Mutational analysis of a minibinder against the FDX-ACB domain of phenylalanine–tRNA ligase

The target was the FDX-ACB domain of the phenylalanine–tRNA ligase beta subunit from Staphylococcus saprophyticus subsp. saprophyticus.

Target sequence: PRFPGVSRDIALVVNRATPSAKLVNIIHEHGGNILQEAEVFDVYEGEHMAEDEKSIAIRLAYLDTEQTLTDDKVNAVHEAILEALKSEGATIR

Starting minibinder sequence: SKEAMKIVKEFKKAFEDYLNGKLSDEEFRKLAEELHDRMIEEIIKYGAGPLFSRLALFALRLSYDPKEALEKNPKFKEKAFEAIEELEKEQ

Folding the sequences together gives this model.
């Protein structure tokens, strides 16, 4: 890309029945024009999680194709994404 | 912060001890959980750049199941130590 992007990783605890695609859709709905990608890169459902829960790790890639991103812009969008995820029942870890 | 760097060094030592067989899975899981809690407190208090936040996620994953984490992702160890080394250089 012509300008540097910013990557942020998050981990969510959700009900095992929650599809990862639902979480990715919520992230894109709140990511505005700077969220380029939300990639699930790990899911843990093993014995050290509650039987009805799973942990999902997601990498968020932020990029503005017309200018260098400011920390303030990324933080504002990132926080909106986290609040939307919490509203849907995810616990941010 | 000085506390953040202390946490990084403690995580490095704990992970090295685990990899060298000096800590059991359960002992290391508990240490990783405690270190993750402290990392989150630092992030909440002072903010953190993406590298320290990524280290917190490595600690969280190890607190769940370190053997599975390492088996599932052969690059896990390499990436974790890269993050540690880069954080140590930021001082």
């Amino acid at each position: 890309p012509r300008f540097p992007g910013v990557s942020r990783d998050i981990a969510l605890v959700v009900n095992r029945a929650t599809p990862s695609a639902k979480l990715v859709n919520i992230i894109h709905e709140h990511g505005g024009n700077i969220l380029q990608e939300a990639e699930v890169f790990d899911v843990y459902e093993g014995e050290h999680m509650a039987e009805d829960e799973k942990s999902i790790a997601i990498r968020l890639a932020y990029l503005d194709t017309e200018q260098t991103l400011t920390d303030d812009k990324v933080n504002a969008v990132h926080e909106a994404i986290l609040e939307a995820l919490k509203s849907e029942g995810a616990t941010i870890r | 912060s000085k506390e953040a760097m202390k946490i990084v060094k403690e995580f490095k030592k704990a992970f090295e001890d685990y990899l060298n067989g000096k800590l059991s899975d359960e002992e290391f899981r508990k240490l990783a959980e405690e270190l993750h809690d402290r990392m989150i407190e630092e992030i909440i208090k002072y903010g953190a750049g993406p590298l320290f936040s990524r280290l917190a996620l490595f600690a969280l994953r190890l607190s769940y199941d370190p053997k599975e984490a390492l088996e599932k992702n052969p690059k896990f160890k390499e990436k974790a130590f890269e993050a540690i080394e880069e954080l140590e250089k930021e001082q």

All structures and binding effects described here were inferred by computation, not observed experimentally.

The starting design served as the first template, the running best on which mutations were made. For the candidate carrying Ala48→His, Ala56→Lys and Leu60→Asp, computed binding was far weaker. Binder Leu60, in helix 3, had packed against target Arg93, whereas Ala56 in the same helix and Ala48 in a loop had no consistent target contact. The mutant could not be placed reliably on the target, so the loss could not be assigned to any one mutation. The template was kept.

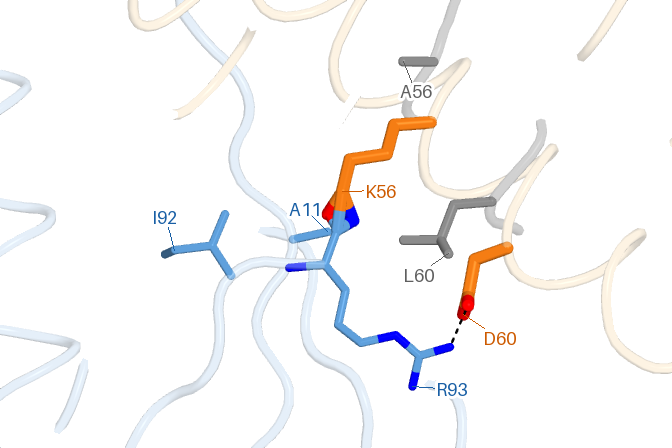
Ala56→Lys and Leu60→Asp with target Ala11, Ile92 and Arg93, showing old side chains in gray, new ones in orange and target residues in blue. Only one of the repeated predictions is pictured each time, with dashes for its possible hydrogen bonds; the text follows the consensus of the predictions, so the two can differ.

The predicted effect of Arg61→Tyr, Lys79→Leu and Ala80→Val on affinity was strongly detrimental. Binder Arg61, in helix 3, had formed a salt bridge with target Asp42 and rested against target Tyr44. Tyrosine hydrogen-bonded to Asp42 but could not complement its charge. The binder also shifted, gaining contacts with target Arg93 and Phe41 while losing a salt bridge to target Asp9 and packing against target Ile10. Binder positions 79 and 80, in helix 5, stayed outside the interface, making Arg61→Tyr the likeliest cause. The candidate was dropped.

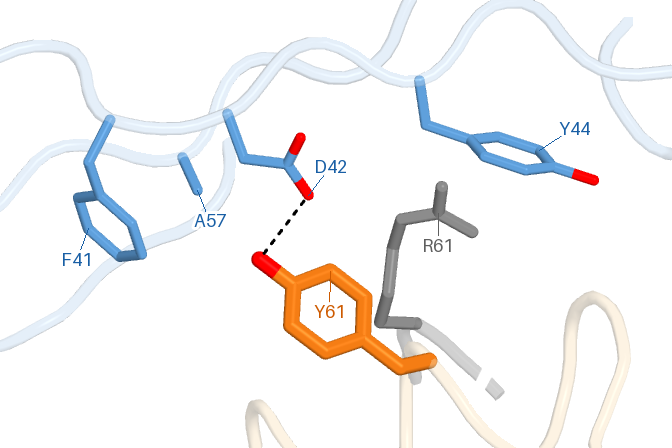
Arg61→Tyr with target Phe41, Asp42, Tyr44 and Ala57.

With Leu60→Asp and Glu68→Asp, the complex was predicted to form more readily. Binder Asp60 still lay against target Arg93 and added a salt bridge that leucine could not make, while Asp68, in helix 4, preserved the contact with target Tyr44. Binder Tyr64 switched its hydrogen bond from target Ser55 to Arg93, and binder Arg54 lost both its salt bridge to target Asp9 and its proximity to the like-charged target Arg59. The new charge pair plausibly explained the gain, although it was not tested alone. This candidate became the template.

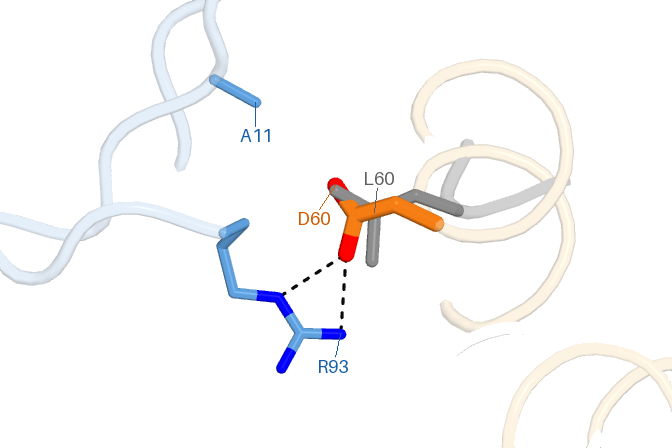
Leu60→Asp with target Ala11 and Arg93.

For Glu33→Asp, Ser53→Asn and Phe58→Lys, the computation gave much weaker binding. Neither binder Glu33, in helix 2, nor Ser53 and Phe58, in helix 3, had steadily touched the target, and the mutant had no dependable binding arrangement. Replacing an aromatic side chain with a charged one may have disturbed the binder's own packing, but the contacts offered no explanation. The template stood.

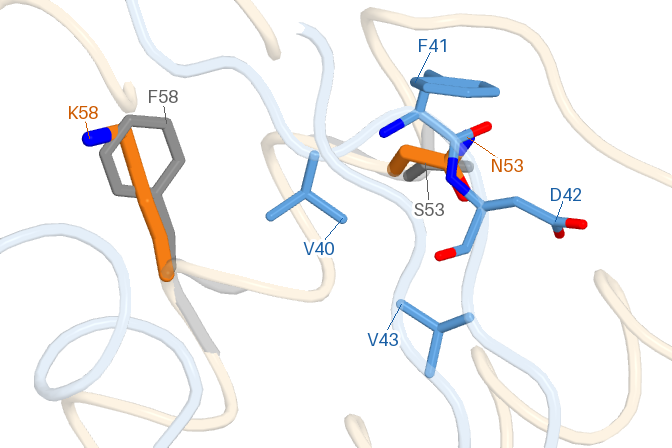
Ser53→Asn and Phe58→Lys with target Val40, Phe41, Asp42 and Val43, the old binder superimposed on the new pose.

The expected effect of Arg54→Thr and Tyr64→Leu on affinity was negligible. Binder Arg54 had only grazed target Ser7 and Asp9, so threonine gave up little. Farther along helix 3, Leu64 retained the packing against target Tyr44 and Met49. The hydrogen bond to target Arg93 disappeared, but a backbone hydrogen bond formed with target His48, and binder Glu33 gained a salt bridge to Arg93. These changes may have offset one another, and neither mutation was adopted.

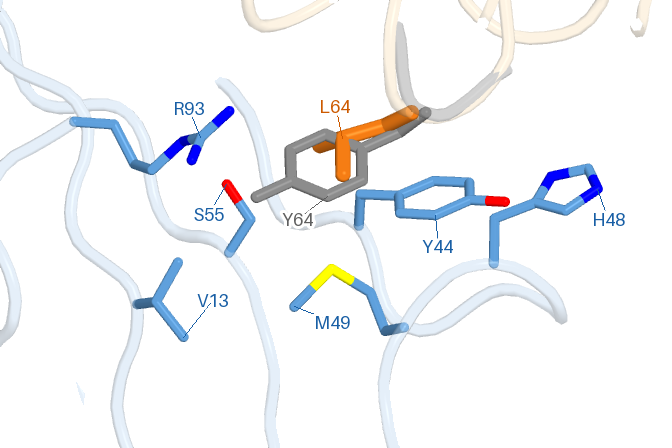
Tyr64→Leu with target Val13, Tyr44, His48, Met49, Ser55 and Arg93.

Upon Ser53→Asn and Leu57→Val, the modelled complex formed more readily. Where serine had made no lasting contact, binder Asn53 hydrogen-bonded to the backbone of target Asp9, a strand residue, as suits a longer side chain ending in an amide. The smaller Val57 covered the same target residues as leucine: Asp9, Ile10 and Ala11. Binder Arg54 regained its hydrogen bond to target Ser7 and its salt bridge to Asp9, although it again approached target Arg59. Better seating of helix 3 along the strand was a reasonable inference, and both mutations entered the template.

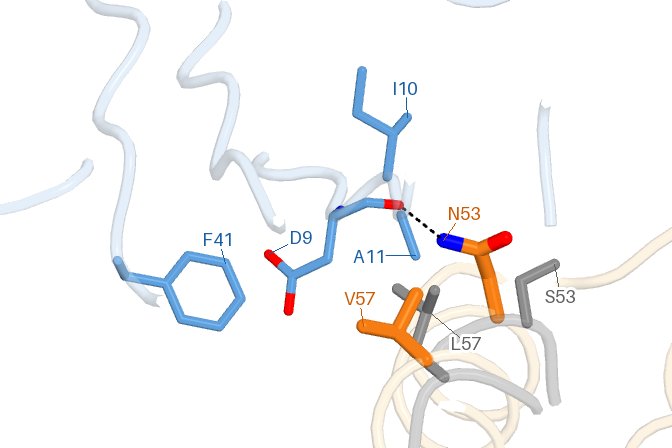
Leu57→Val and Ser53→Asn with target Asp9, Ile10, Ala11 and Phe41.

Binding computed for Arg61→Lys, Tyr64→Arg and Asp68→Met was far weaker. All three original binder residues had touched target Tyr44. Arg61 had also paired with target Asp42, and Tyr64 had engaged target Met49 and Arg93. No reliable complex emerged, perhaps because so much of the surface around Tyr44 changed at once, even though lysine preserved the charge at position 61. The mutations were discarded.

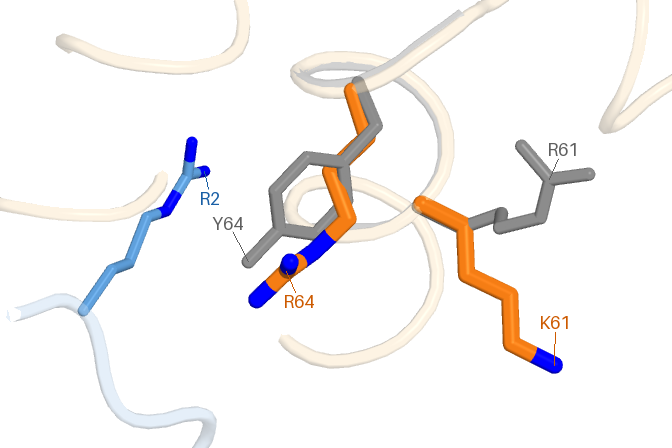
Tyr64→Arg and Arg61→Lys with target Arg2, the old binder superimposed on the new pose.

Ile40→Lys with Tyr64→Leu had essentially no predicted effect on affinity. Binder Lys40, in helix 2, lay against target Arg93, which isoleucine had only brushed. Leu64 again kept the packing with target Tyr44 and Met49 and exchanged the Arg93 hydrogen bond for a backbone one with target His48. Binder Ser63 gained a hydrogen bond to Arg93, while Val57 lost contact with target Ala11. This second neutral result suggested that hydrophobic bulk at position 64 mattered more than the hydroxyl group. The template was unchanged.

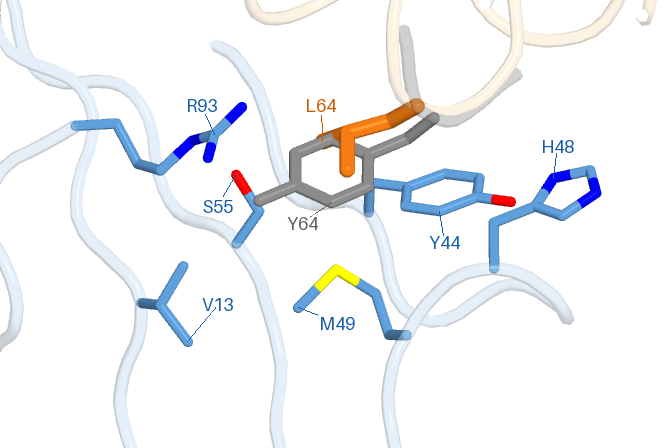
Tyr64→Leu with target Tyr44, His48, Met49 and Arg93 among the residues drawn.

With Ile7→Ser, Arg38→Gln and Pro50→Glu, the complex was expected to form more readily. Binder Pro50, early in helix 3, had made only marginal contact with target Ser7 and Arg8. Glutamate, which is longer and can accept hydrogen bonds, both packed against and hydrogen-bonded to target Ser7, although binder Val57 lost its contact with target Ala11. Binder positions 7 and 38, in helices 1 and 2, had no stable target contact before or after. Glu50 was thus the most direct explanation, though indirect contributions remained possible. All three mutations were carried forward.

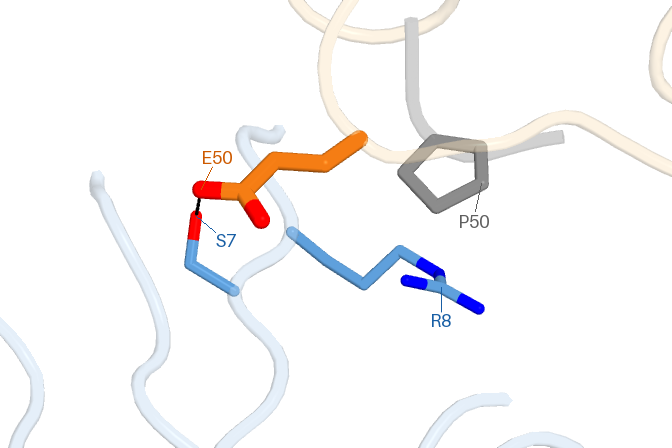
Pro50→Glu with target Ser7 and Arg8.

For Asn53→Arg and Asp68→Leu, computed binding fell sharply. Binder Asn53 had hydrogen-bonded to the backbone of target Asp9, and Asp68 had touched target Tyr44. Arginine may have been too long for the space beside the strand, but the mutant's placement was too uncertain to confirm this or to separate the two mutations. The template was retained.

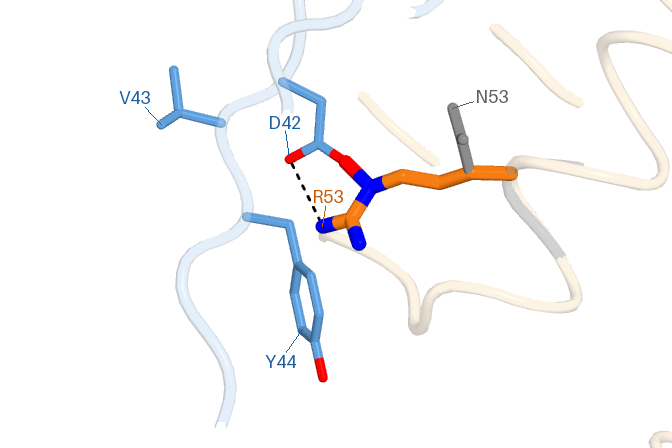
Asn53→Arg with target Asp42, Val43 and Tyr44, the old binder superimposed on the new pose.

The modelled effect of Ile40→Tyr and Ala48→Leu on affinity was detrimental. Binder Tyr40 packed against target Arg93, as isoleucine did in this template, and Leu48 lost the faint contact that alanine had made with target Arg8. Binder Asp37 gained a salt bridge to Arg93, and Asn53 gained packing against target Asp9. The contacts therefore did not account for the decline, and the candidate was set aside.

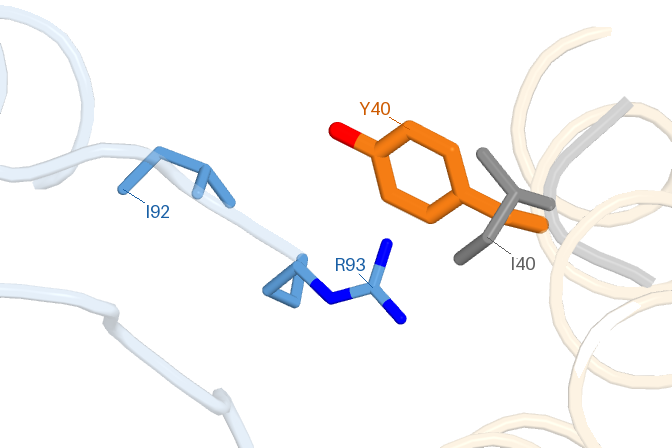
Ile40→Tyr with target Ile92 and Arg93.

Upon Val57→Glu and Asp68→Trp, the complex was predicted to form far less readily. Binder Val57 had sat against target Asp9 and Ile10, where a glutamate would be expected to meet a like charge and a nonpolar surface. Tryptophan also added considerable bulk at a position that had touched target Tyr44. Either could have contributed, but no trustworthy arrangement was obtained, and neither mutation was kept.

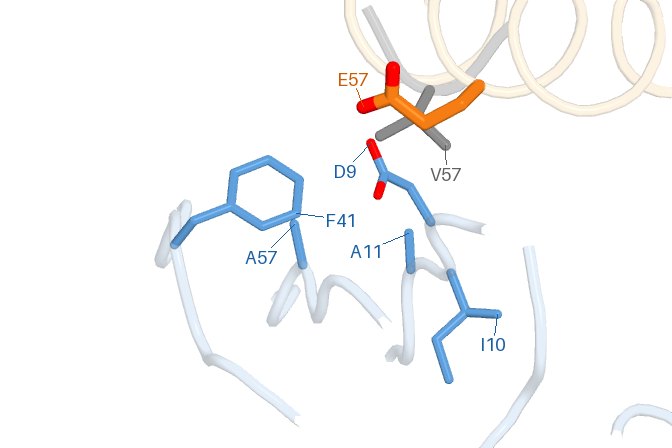
Val57→Glu with target Asp9, Ile10, Ala11, Phe41 and Ala57.

The computation for His36→Gln and Asp60→Glu gave much weaker binding. Binder His36, in helix 2, and Asp60 had both lain against target Arg93, with Asp60 supplying a salt bridge. Glutamate kept the charge and added just one methylene group, yet the mutant found no well-defined position. The Arg93 site may have depended on the shorter acid, the histidine ring or both. The template remained in place.

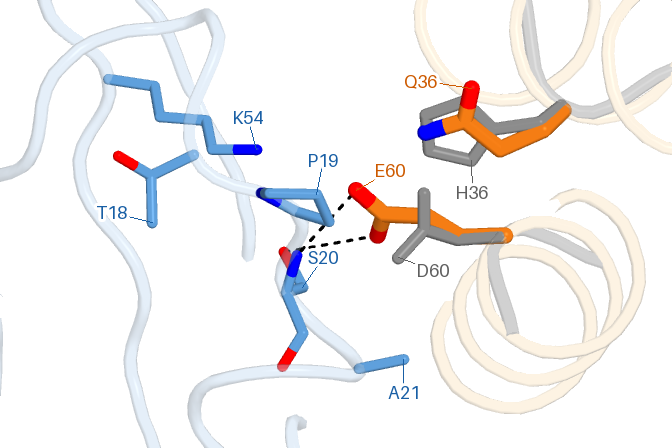
Asp60→Glu and His36→Gln with target Thr18, Pro19, Ser20, Ala21 and Lys54, the old binder superimposed on the new pose.

The expected effect of Arg61→Gln and Asp68→Leu on affinity was severely detrimental. Binder Gln61 only skimmed target Phe41, Asp42 and Ala57, without arginine's salt bridge to Asp42 or its packing against target Tyr44. Leu68 still touched Tyr44. Binder Glu33, Val57 and Asp65 lost interactions with target Arg93, Ile10 and Tyr44, respectively. Like the earlier tyrosine substitution, this pointed to a need for arginine at position 61, and the candidate was rejected.

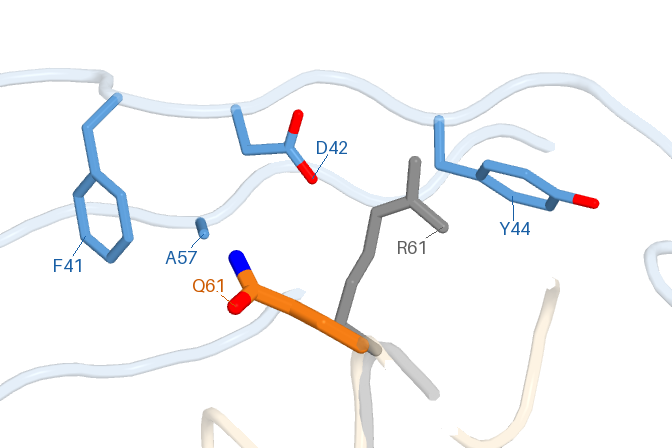
Arg61→Gln with target Phe41, Asp42, Tyr44 and Ala57.

With Ser63→Glu and Tyr64→Gln, the modelled complex formed less readily. Binder Glu63 turned a slight contact with target Arg93 into a salt bridge, but binder Glu33 lost its own bridge to that residue. Gln64 touched target Tyr44 and hydrogen-bonded to target Ser55, while giving up tyrosine's contacts with target Met49, His48 and Arg93. Binder Val57 also lost contact with target Ile10. Exchanging one salt bridge for another apparently did not compensate for the reduced nonpolar packing, and the template was kept.

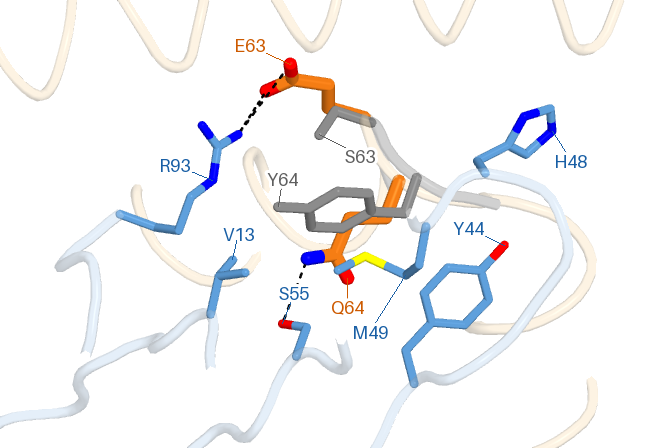
Tyr64→Gln and Ser63→Glu with target Val13, Tyr44, His48, Met49, Ser55 and Arg93.

For Arg29→Ile, Arg61→Tyr and Tyr64→Asn, computed binding was far weaker. Binder Arg29, in helix 2, had rested against target His48, while Arg61 and Tyr64 had between them engaged target Asp42, Tyr44, His48, Met49 and Arg93. The mutant could not be positioned with confidence. The result agreed with earlier losses involving Arg61 or a polar residue at position 64, without distinguishing between them. The mutations were not adopted.

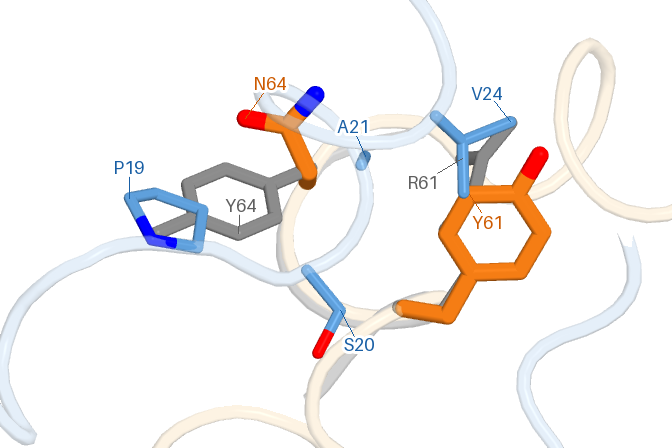
Tyr64→Asn and Arg61→Tyr with target Pro19, Ser20, Ala21 and Val24, the old binder superimposed on the new pose.

The best design was the template carrying Ile7→Ser, Arg38→Gln, Pro50→Glu, Ser53→Asn, Leu57→Val, Leu60→Asp and Glu68→Asp. It was predicted to bind far better than the starting design, and its interface was modelled with confidence.

Final sequence: SKEAMKSVKEFKKAFEDYLNGKLSDEEFRKLAEELHDQMIEEIIKYGAGELFNRLAVFADRLSYDPKDALEKNPKFKEKAFEAIEELEKEQ

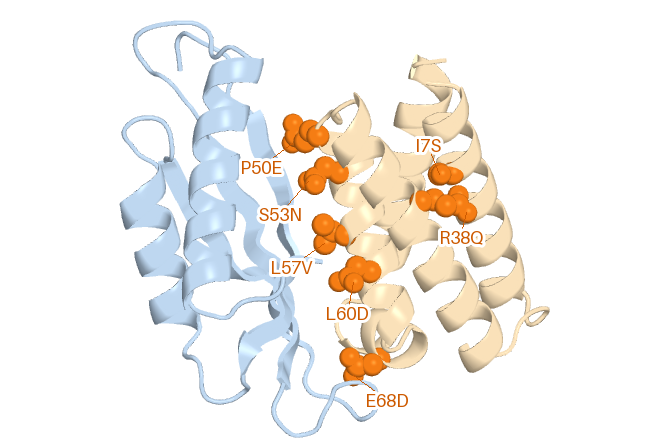
The whole final complex, with the target in pale blue, the binder in pale orange and side chains that differ from the start as orange spheres.

Overall, the predictions favored a binder whose helix 3 matched three neighboring parts of the target. Along the target strand from Ser7 to Ile10, they favored hydrogen-bonding side chains, Glu50 and Asn53, beside a compact hydrophobic residue such as Val57. Binder Arg54 added polar contacts there, although its necessity was not established. At target Arg93, they favored the short acid Asp60, supported from helix 2 by Glu33, His36 and Ile40. Around target Asp42, Tyr44 and Met49, they favored Arg61 for both charge pairing and packing, tyrosine or leucine at position 64, and the small Asp68.

The predictions disfavored candidates that replaced Arg61, placed glutamine, asparagine or arginine at position 64, introduced charge at positions 53 or 56 to 58, or altered His36 and Asp60 together. Larger hydrophobic residues at position 68 also appeared only in poor candidates. Because mutations were always made in groups, these preferences remained inferences: Asp60 and Asn53 each appeared in a candidate predicted to bind far worse before becoming part of an improved one.